Substitutions in a nanobody against a KEOPS complex subunit

The target was a KEOPS complex subunit from Candidatus Bathyarchaeota, possibly a single domain of it: MGKARFKATIRFEAKNFRVAKAIALSVTPDNLTAPKGLKVKTMAVGRMVVSTVECNKSFETFLSTINDLIVCLQATEKSLRVV

The starting nanobody, numbered sequentially like the target: QVQLVESGGGSVQAGGSLRLSCAASGSISSLYIVGWFRQAPGKEREGVAALSTGNGRTYYADSVKGRFTVSLDNAKNTVYLQMNSLKPEDTALYYCAALDAILRGGGGGNGFSYWGQGTQVTVSA

Structure prediction before any mutation:
Amino acid sequence: MGKARFKATIRFEAKNFRVAKAIALSVTPDNLTAPKGLKVKTMAVGRMVVSTVECNKSFETFLSTINDLIVCLQATEKSLRVV
Amino acid sequence: QVQLVESGGGSVQAGGSLRLSCAASGSISSLYIVGWFRQAPGKEREGVAALSTGNGRTYYADSVKGRFTVSLDNAKNTVYLQMNSLKPEDTALYYCAALDAILRGGGGGNGFSYWGQGTQVTVSA
């Protein structure tokens, strides 16, 4: 996947490091089950949740993957804010 | 905060052209990706074309490559989708969407940071 057709980096700013880490851990299992030709990695760097998306499939798949990833990040963050 | 308003939709015969506009209310400089999606009745929404604001690169779905062109007019704070050689299969509701360079909590759960209301494109045989 080093020479993907499409690549993007998604940056989501969390309240603090603990929340960023919790978000990154919560979404990582979904990243590991991505279809072939699609690679998604998510990690916490300080209070920033950083996801990289690499796609060798269609551009449609690339954009839908980015959208779905963001929806997941938003849902996870909202779940953690109930505290 | 950015609001997106699409315009330029309409009906044309196959082979015709249309230019869609996406006017942004607010600073476009904080955006990472601005793009066009479309959704035909009974189908899932799909990406059509996008522009990366950082490096100006453009990206296209294989089905529209060579026929559609996405461009940005910074002075007018507007993104365009020029659609040439239109086919009946291009019939759909077209949405402009944009992604902030840095996402923050409190979003509506809709993925991309901002979405327009959509503009209808109908291509008749």

All structures and binding outcomes here were computed predictions, not measurements.

The first round paired L103D with R104W in CDR3, and the model returned severely impaired binding. Binder L103 had made backbone hydrogen bonds to target R11 and E13 while resting against F12 and I70, and R104 had formed a salt bridge with E13. The variant could not be placed reliably, plausibly because it put a carboxylate on a hydrophobic patch and removed the charge pairing.

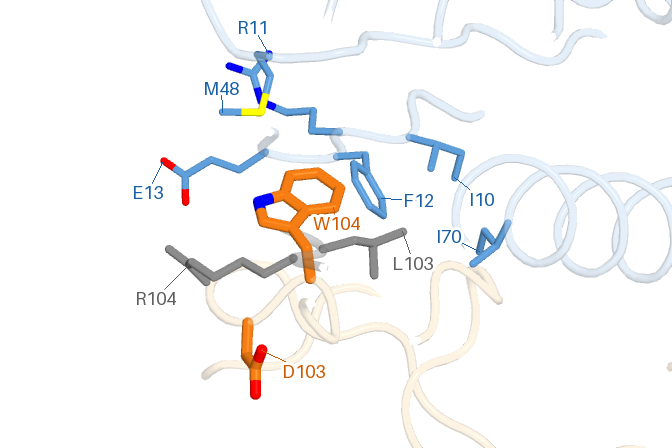
L103D and R104W laid onto the earlier pose near target F12, E13 and I70, with old side chains gray, new ones orange and target residues blue. In every panel, a dashed line is a polar contact in that particular model; the discussion ignores those that don't recur across predictions.

With L99M and I102Y swapped in, the nanobody became a much weaker predicted binder. These CDR3 residues had lain against target I70 and M48, respectively. No dependable pose emerged, so I can only suggest that a longer methionine or a bulky tyrosine fitted poorly where branched aliphatic side chains had sat.

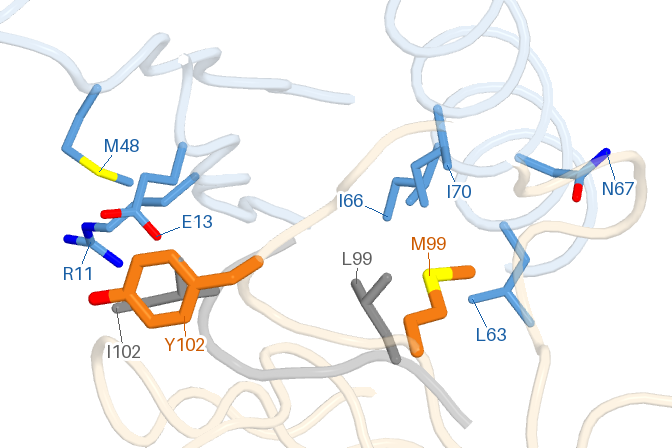
L99M and I102Y with target M48, I66 and I70.

I102T with F112S was likely a major setback. Binder F112 had leaned on target I66 and N67, with a backbone hydrogen bond to N67. Both replacements were smaller and polar, and the loss of hydrophobic surface there and against target M48 may explain why no convincing complex formed.

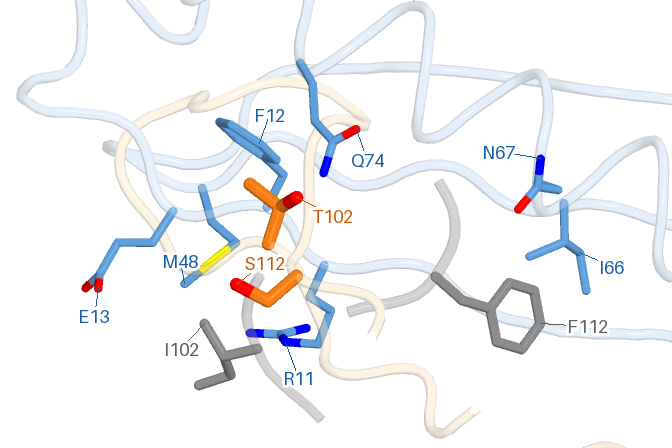
I102T and F112S laid onto the earlier pose, near target M48, I66 and N67.

For G109K with F112Y, the model gave sharply impaired binding. The backbone of binder G109 had hydrogen-bonded to target Q74, and a lysine might have restricted this glycine-rich stretch of CDR3. Tyrosine kept the ring at 112 but added a hydroxyl that may have lacked room. The uncertain pose left either explanation open.

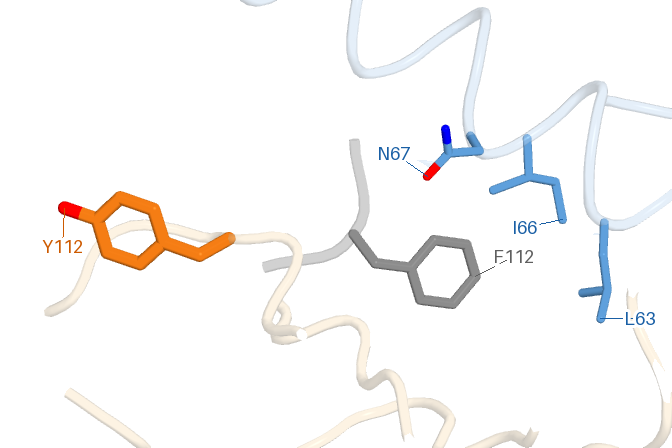
F112Y laid onto the earlier pose, beside target L63, I66 and N67.

Swapping in L99A and A101G left a far weaker binder in the prediction. Alanine removed most of the side chain that had met target I70, while glycine may have loosened CDR3 at a position that only grazed target R11. The model found no trustworthy placement.

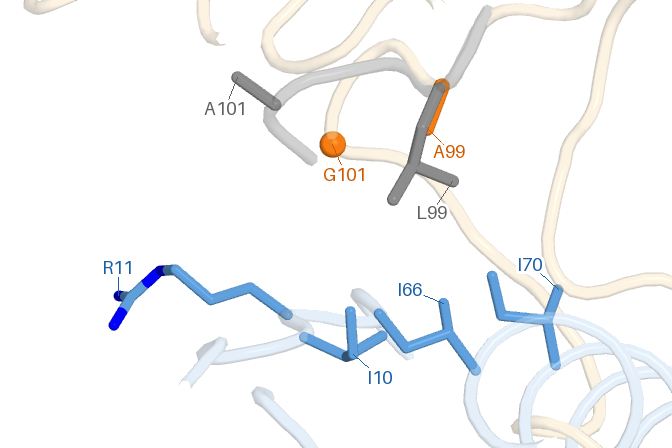
L99A and A101G laid onto the earlier pose, near target R11 and I70.

G106Y with G109V looked like a large step backward in predicted binding. Binder G106 had just brushed target E77, and G109 had bonded to Q74. Glycine permits tight turns that larger residues resist, so the loop may have lost its shape, although there was no reliable pose to inspect.

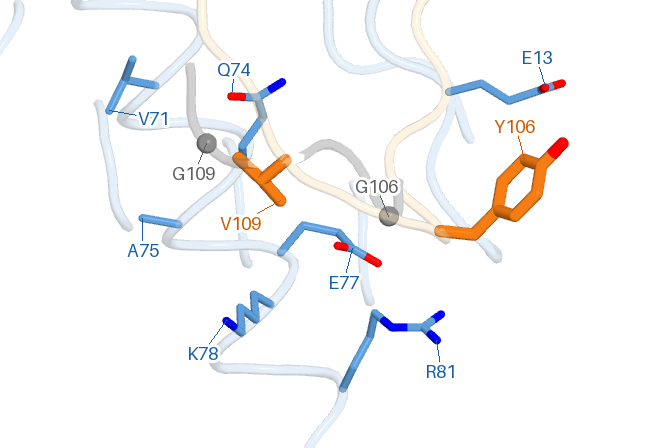
G106Y and G109V laid onto the earlier pose, near target Q74 and E77.

Modelled binding for Y32N with N110I was greatly impaired. Y32 in CDR1 had hydrogen-bonded to the backbone of target T9, and N110 in CDR3 had used its own backbone to bond to Q74. The variant's position was unresolved. Asparagine's shorter reach or isoleucine's constraint on the loop could have been responsible.

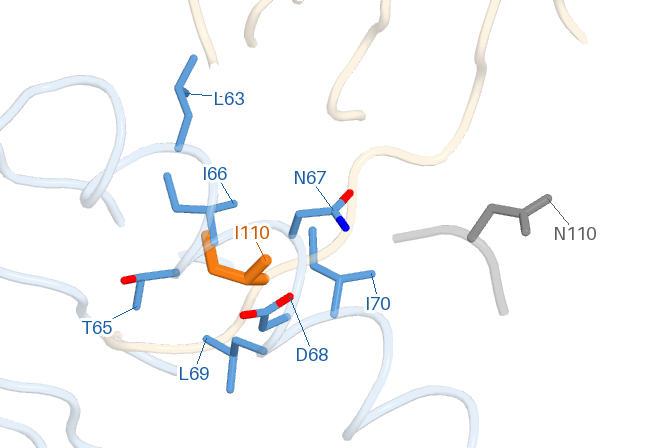
N110I laid onto the earlier pose, near target I66, N67 and I70.

Introducing L99I and A101Q produced a stronger predicted binder, which became the working design. Binder I99 met target I70 as leucine had, and Q101 still only grazed R11. The new contacts were elsewhere, with binder Y32 settling against target T9 and I10. The pair may have adjusted how the loops sat, but the local contacts did not explain the gain.

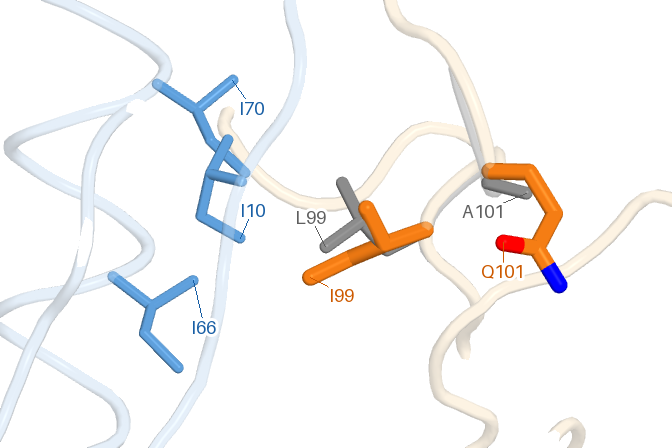
L99I and A101Q with target I10, I66 and I70.

Made on that design, Y32G with L103I was likely a setback. The nanobody adopted a different pose, with G32 only skimming target N67 and I103 skimming D68 and V71. Binder Y32's hold on target T9 and I10 was gone, as were L103's backbone bonds and hydrophobic contacts. Isoleucine branches nearer the backbone than leucine, which may have disturbed that pairing.

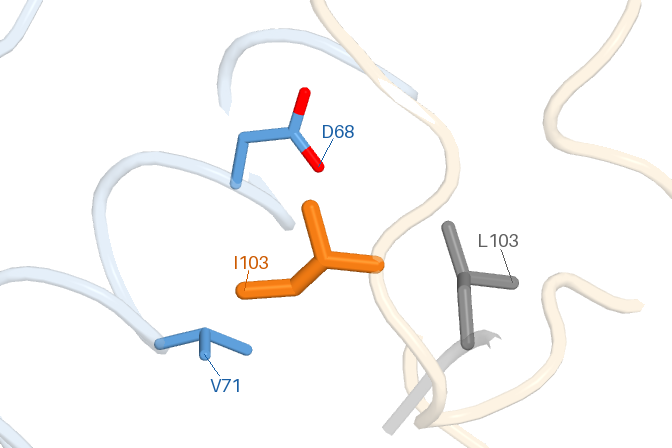
L103I near target D68 and V71, with the old binder laid onto the new pose.

The model reported impaired binding for Y32Q with I102V. Binder Q32 kept the hydrogen bond to target T9 but lost the ring's contact with T9 and I10. V102 touched target E13 and M48 just as isoleucine did in the working design, and binder F112 gained contact with L63. Reduced nonpolar surface at either substituted position could have accounted for the decline.

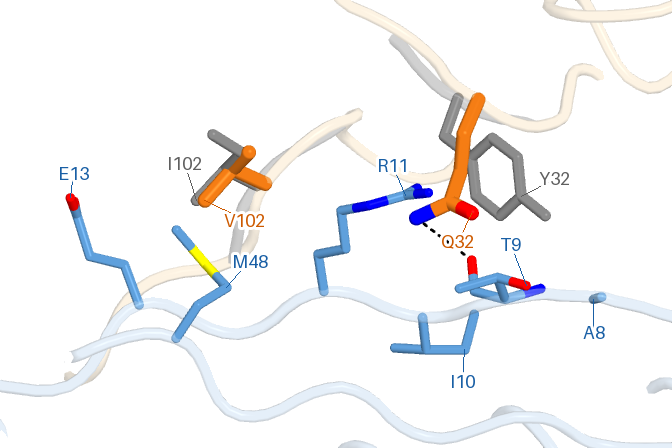
Y32Q and I102V with target T9, I10, E13 and M48.

With Y32D and G108P in place, the nanobody was predicted to bind far more weakly. Aspartate put a short, charged side chain where the ring had covered target T9 and I10. Proline stiffened CDR3 at a glycine that had only lightly touched target Q74. Either might explain why the model could not settle on a pose.

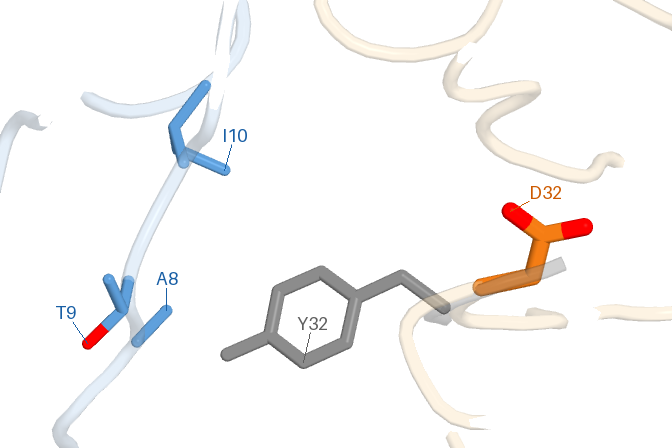
Y32D laid onto the earlier pose, beside target A8, T9 and I10.

R104K with G111P was likely a heavy loss. Although lysine kept the positive charge, binder K104 lost the salt bridge and merely brushed target F12, E13 and Q74. P111 pressed against target N67, where glycine had lightly skirted the helix, and binder I99 lost contact with I70. I suspect that proline displaced the loop, that lysine could not reproduce arginine's geometry, or both.

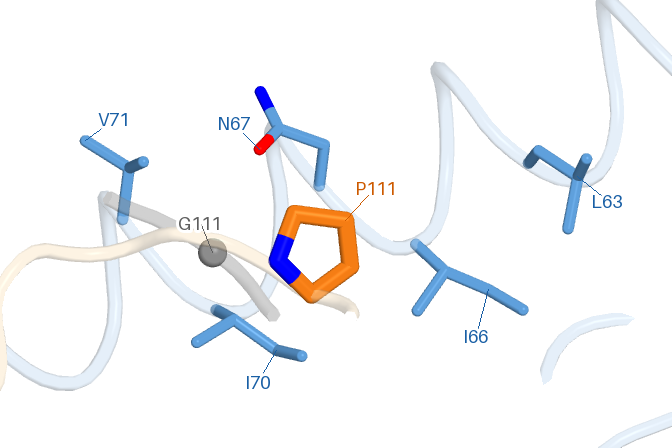
G111P with target N67, I70 and V71.

For I102T with R104E, computed binding was badly impaired. Glutamate put a negative charge where arginine had paired with target E13, and threonine brought a hydroxyl to the contact with M48. Repulsion was a plausible cause of the undefined pose, but I102T had already appeared in another poorly performing pair.

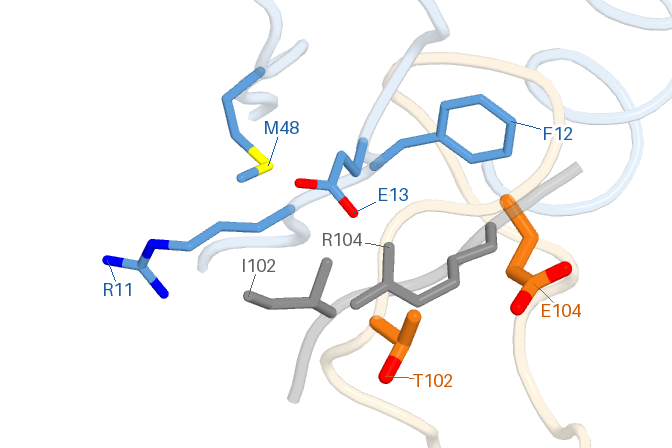
I102T and R104E laid onto the earlier pose, near target E13 and M48.

Swapping in I33L and G105Y gave a stronger binder in the model, and both were carried forward. Binder G105 had only skimmed the target, whereas Y105 lay against F12, A14, K15 and E77 and made a backbone hydrogen bond to E13. Binder L33 remained marginal near target I66, while Y32 exchanged its contact with I10 for one with A8. The ring's added coverage was an attractive explanation, but the pair did not isolate it.

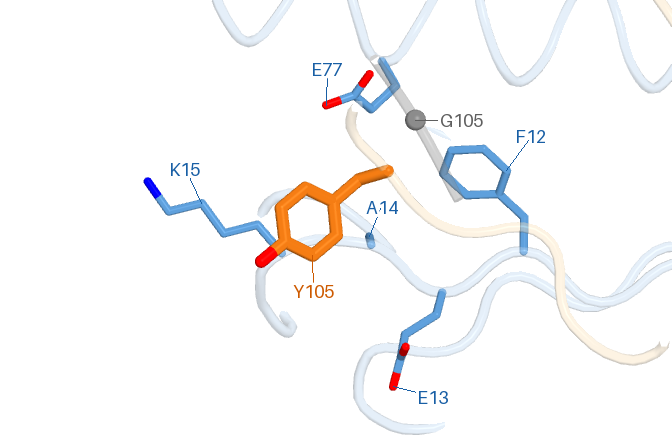
G105Y with target F12, E13, A14, K15 and E77.

L33I with Y59S was likely a serious setback. Y59 in CDR2 had rested on target F6 and F59 and hydrogen-bonded to the backbone of K7. The pose shifted, leaving S59 grazing target V45 and I33 without a persistent contact. Since isoleucine at 33 had served in earlier working designs, losing the aromatic ring seemed the likelier cause.

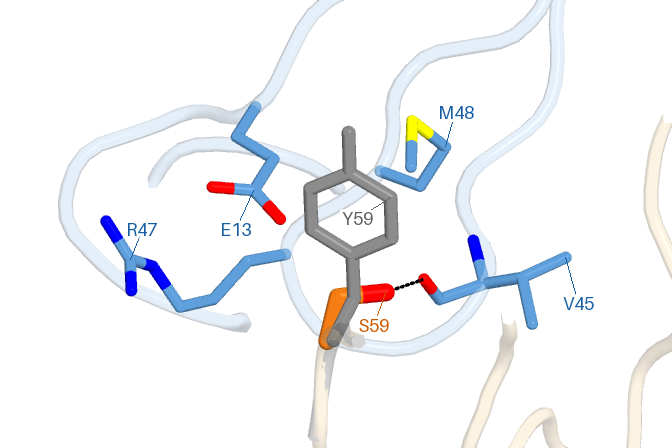
Y59S near target V45, with the old binder laid onto the new pose.

Model output for Y32G with Y105G showed essentially unaltered binding, and the working design was retained. Binder G32 made no lasting contact, and G105 only brushed target F12, E13, Q74 and E77. However, the backbones of binder R104 and G107 gained hydrogen bonds to Q74. These may have compensated, and evidently neither tyrosine was indispensable to the prediction in this background.

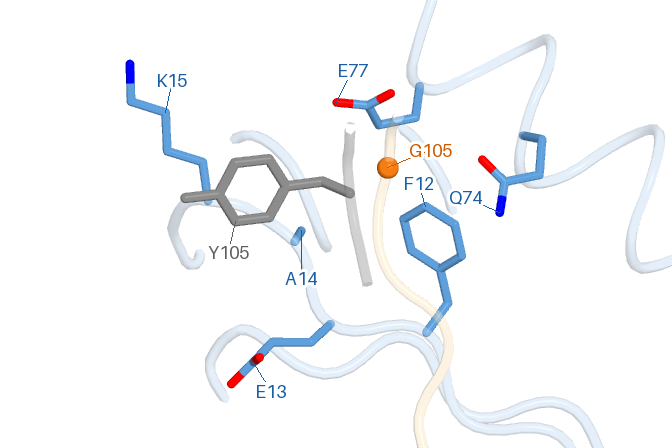
Y105G with target F12, E13, K15, Q74 and E77.

The best design carried I33L, L99I, A101Q and G105Y, and was predicted to bind far better than the start, with moderate confidence in its interface: QVQLVESGGGSVQAGGSLRLSCAASGSISSLYLVGWFRQAPGKEREGVAALSTGNGRTYYADSVKGRFTVSLDNAKNTVYLQMNSLKPEDTALYYCAAIDQILRYGGGGNGFSYWGQGTQVTVSA

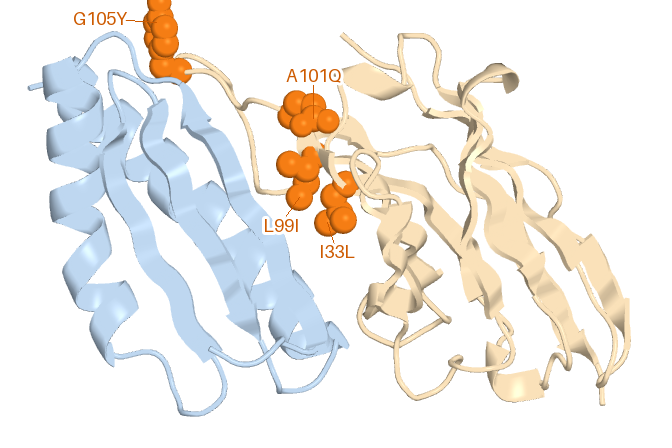
The final complex, with the target pale blue, the binder pale orange and side chains that differ from the start as orange spheres.

The predictions favored a binder that covered the target's strands and the neighboring helix with hydrophobic side chains. In CDR3, that meant isoleucine at 99 against target I70, isoleucine at 102 against M48, and phenylalanine at 112 against L63. Leucine at 103 contacted target F12 and I70 while bonding to the backbone of R11 and E13, and arginine at 104 supplied the salt bridge to E13. Outside CDR3, binder Y59 met target F6 and F59, supported by binder A50 on F59, F37 on L63 and D62 paired with R5. Tyrosines at binder 32 and 105 added coverage, but could be removed together with little predicted change.

The predictions argued against small polar or acidic replacements at the hydrophobic contacts, giving up the binder's R104, and putting proline or larger side chains in place of its glycines at 106, 108, 109 and 111. Because every round changed two residues, these preferences remain inferences from pairs.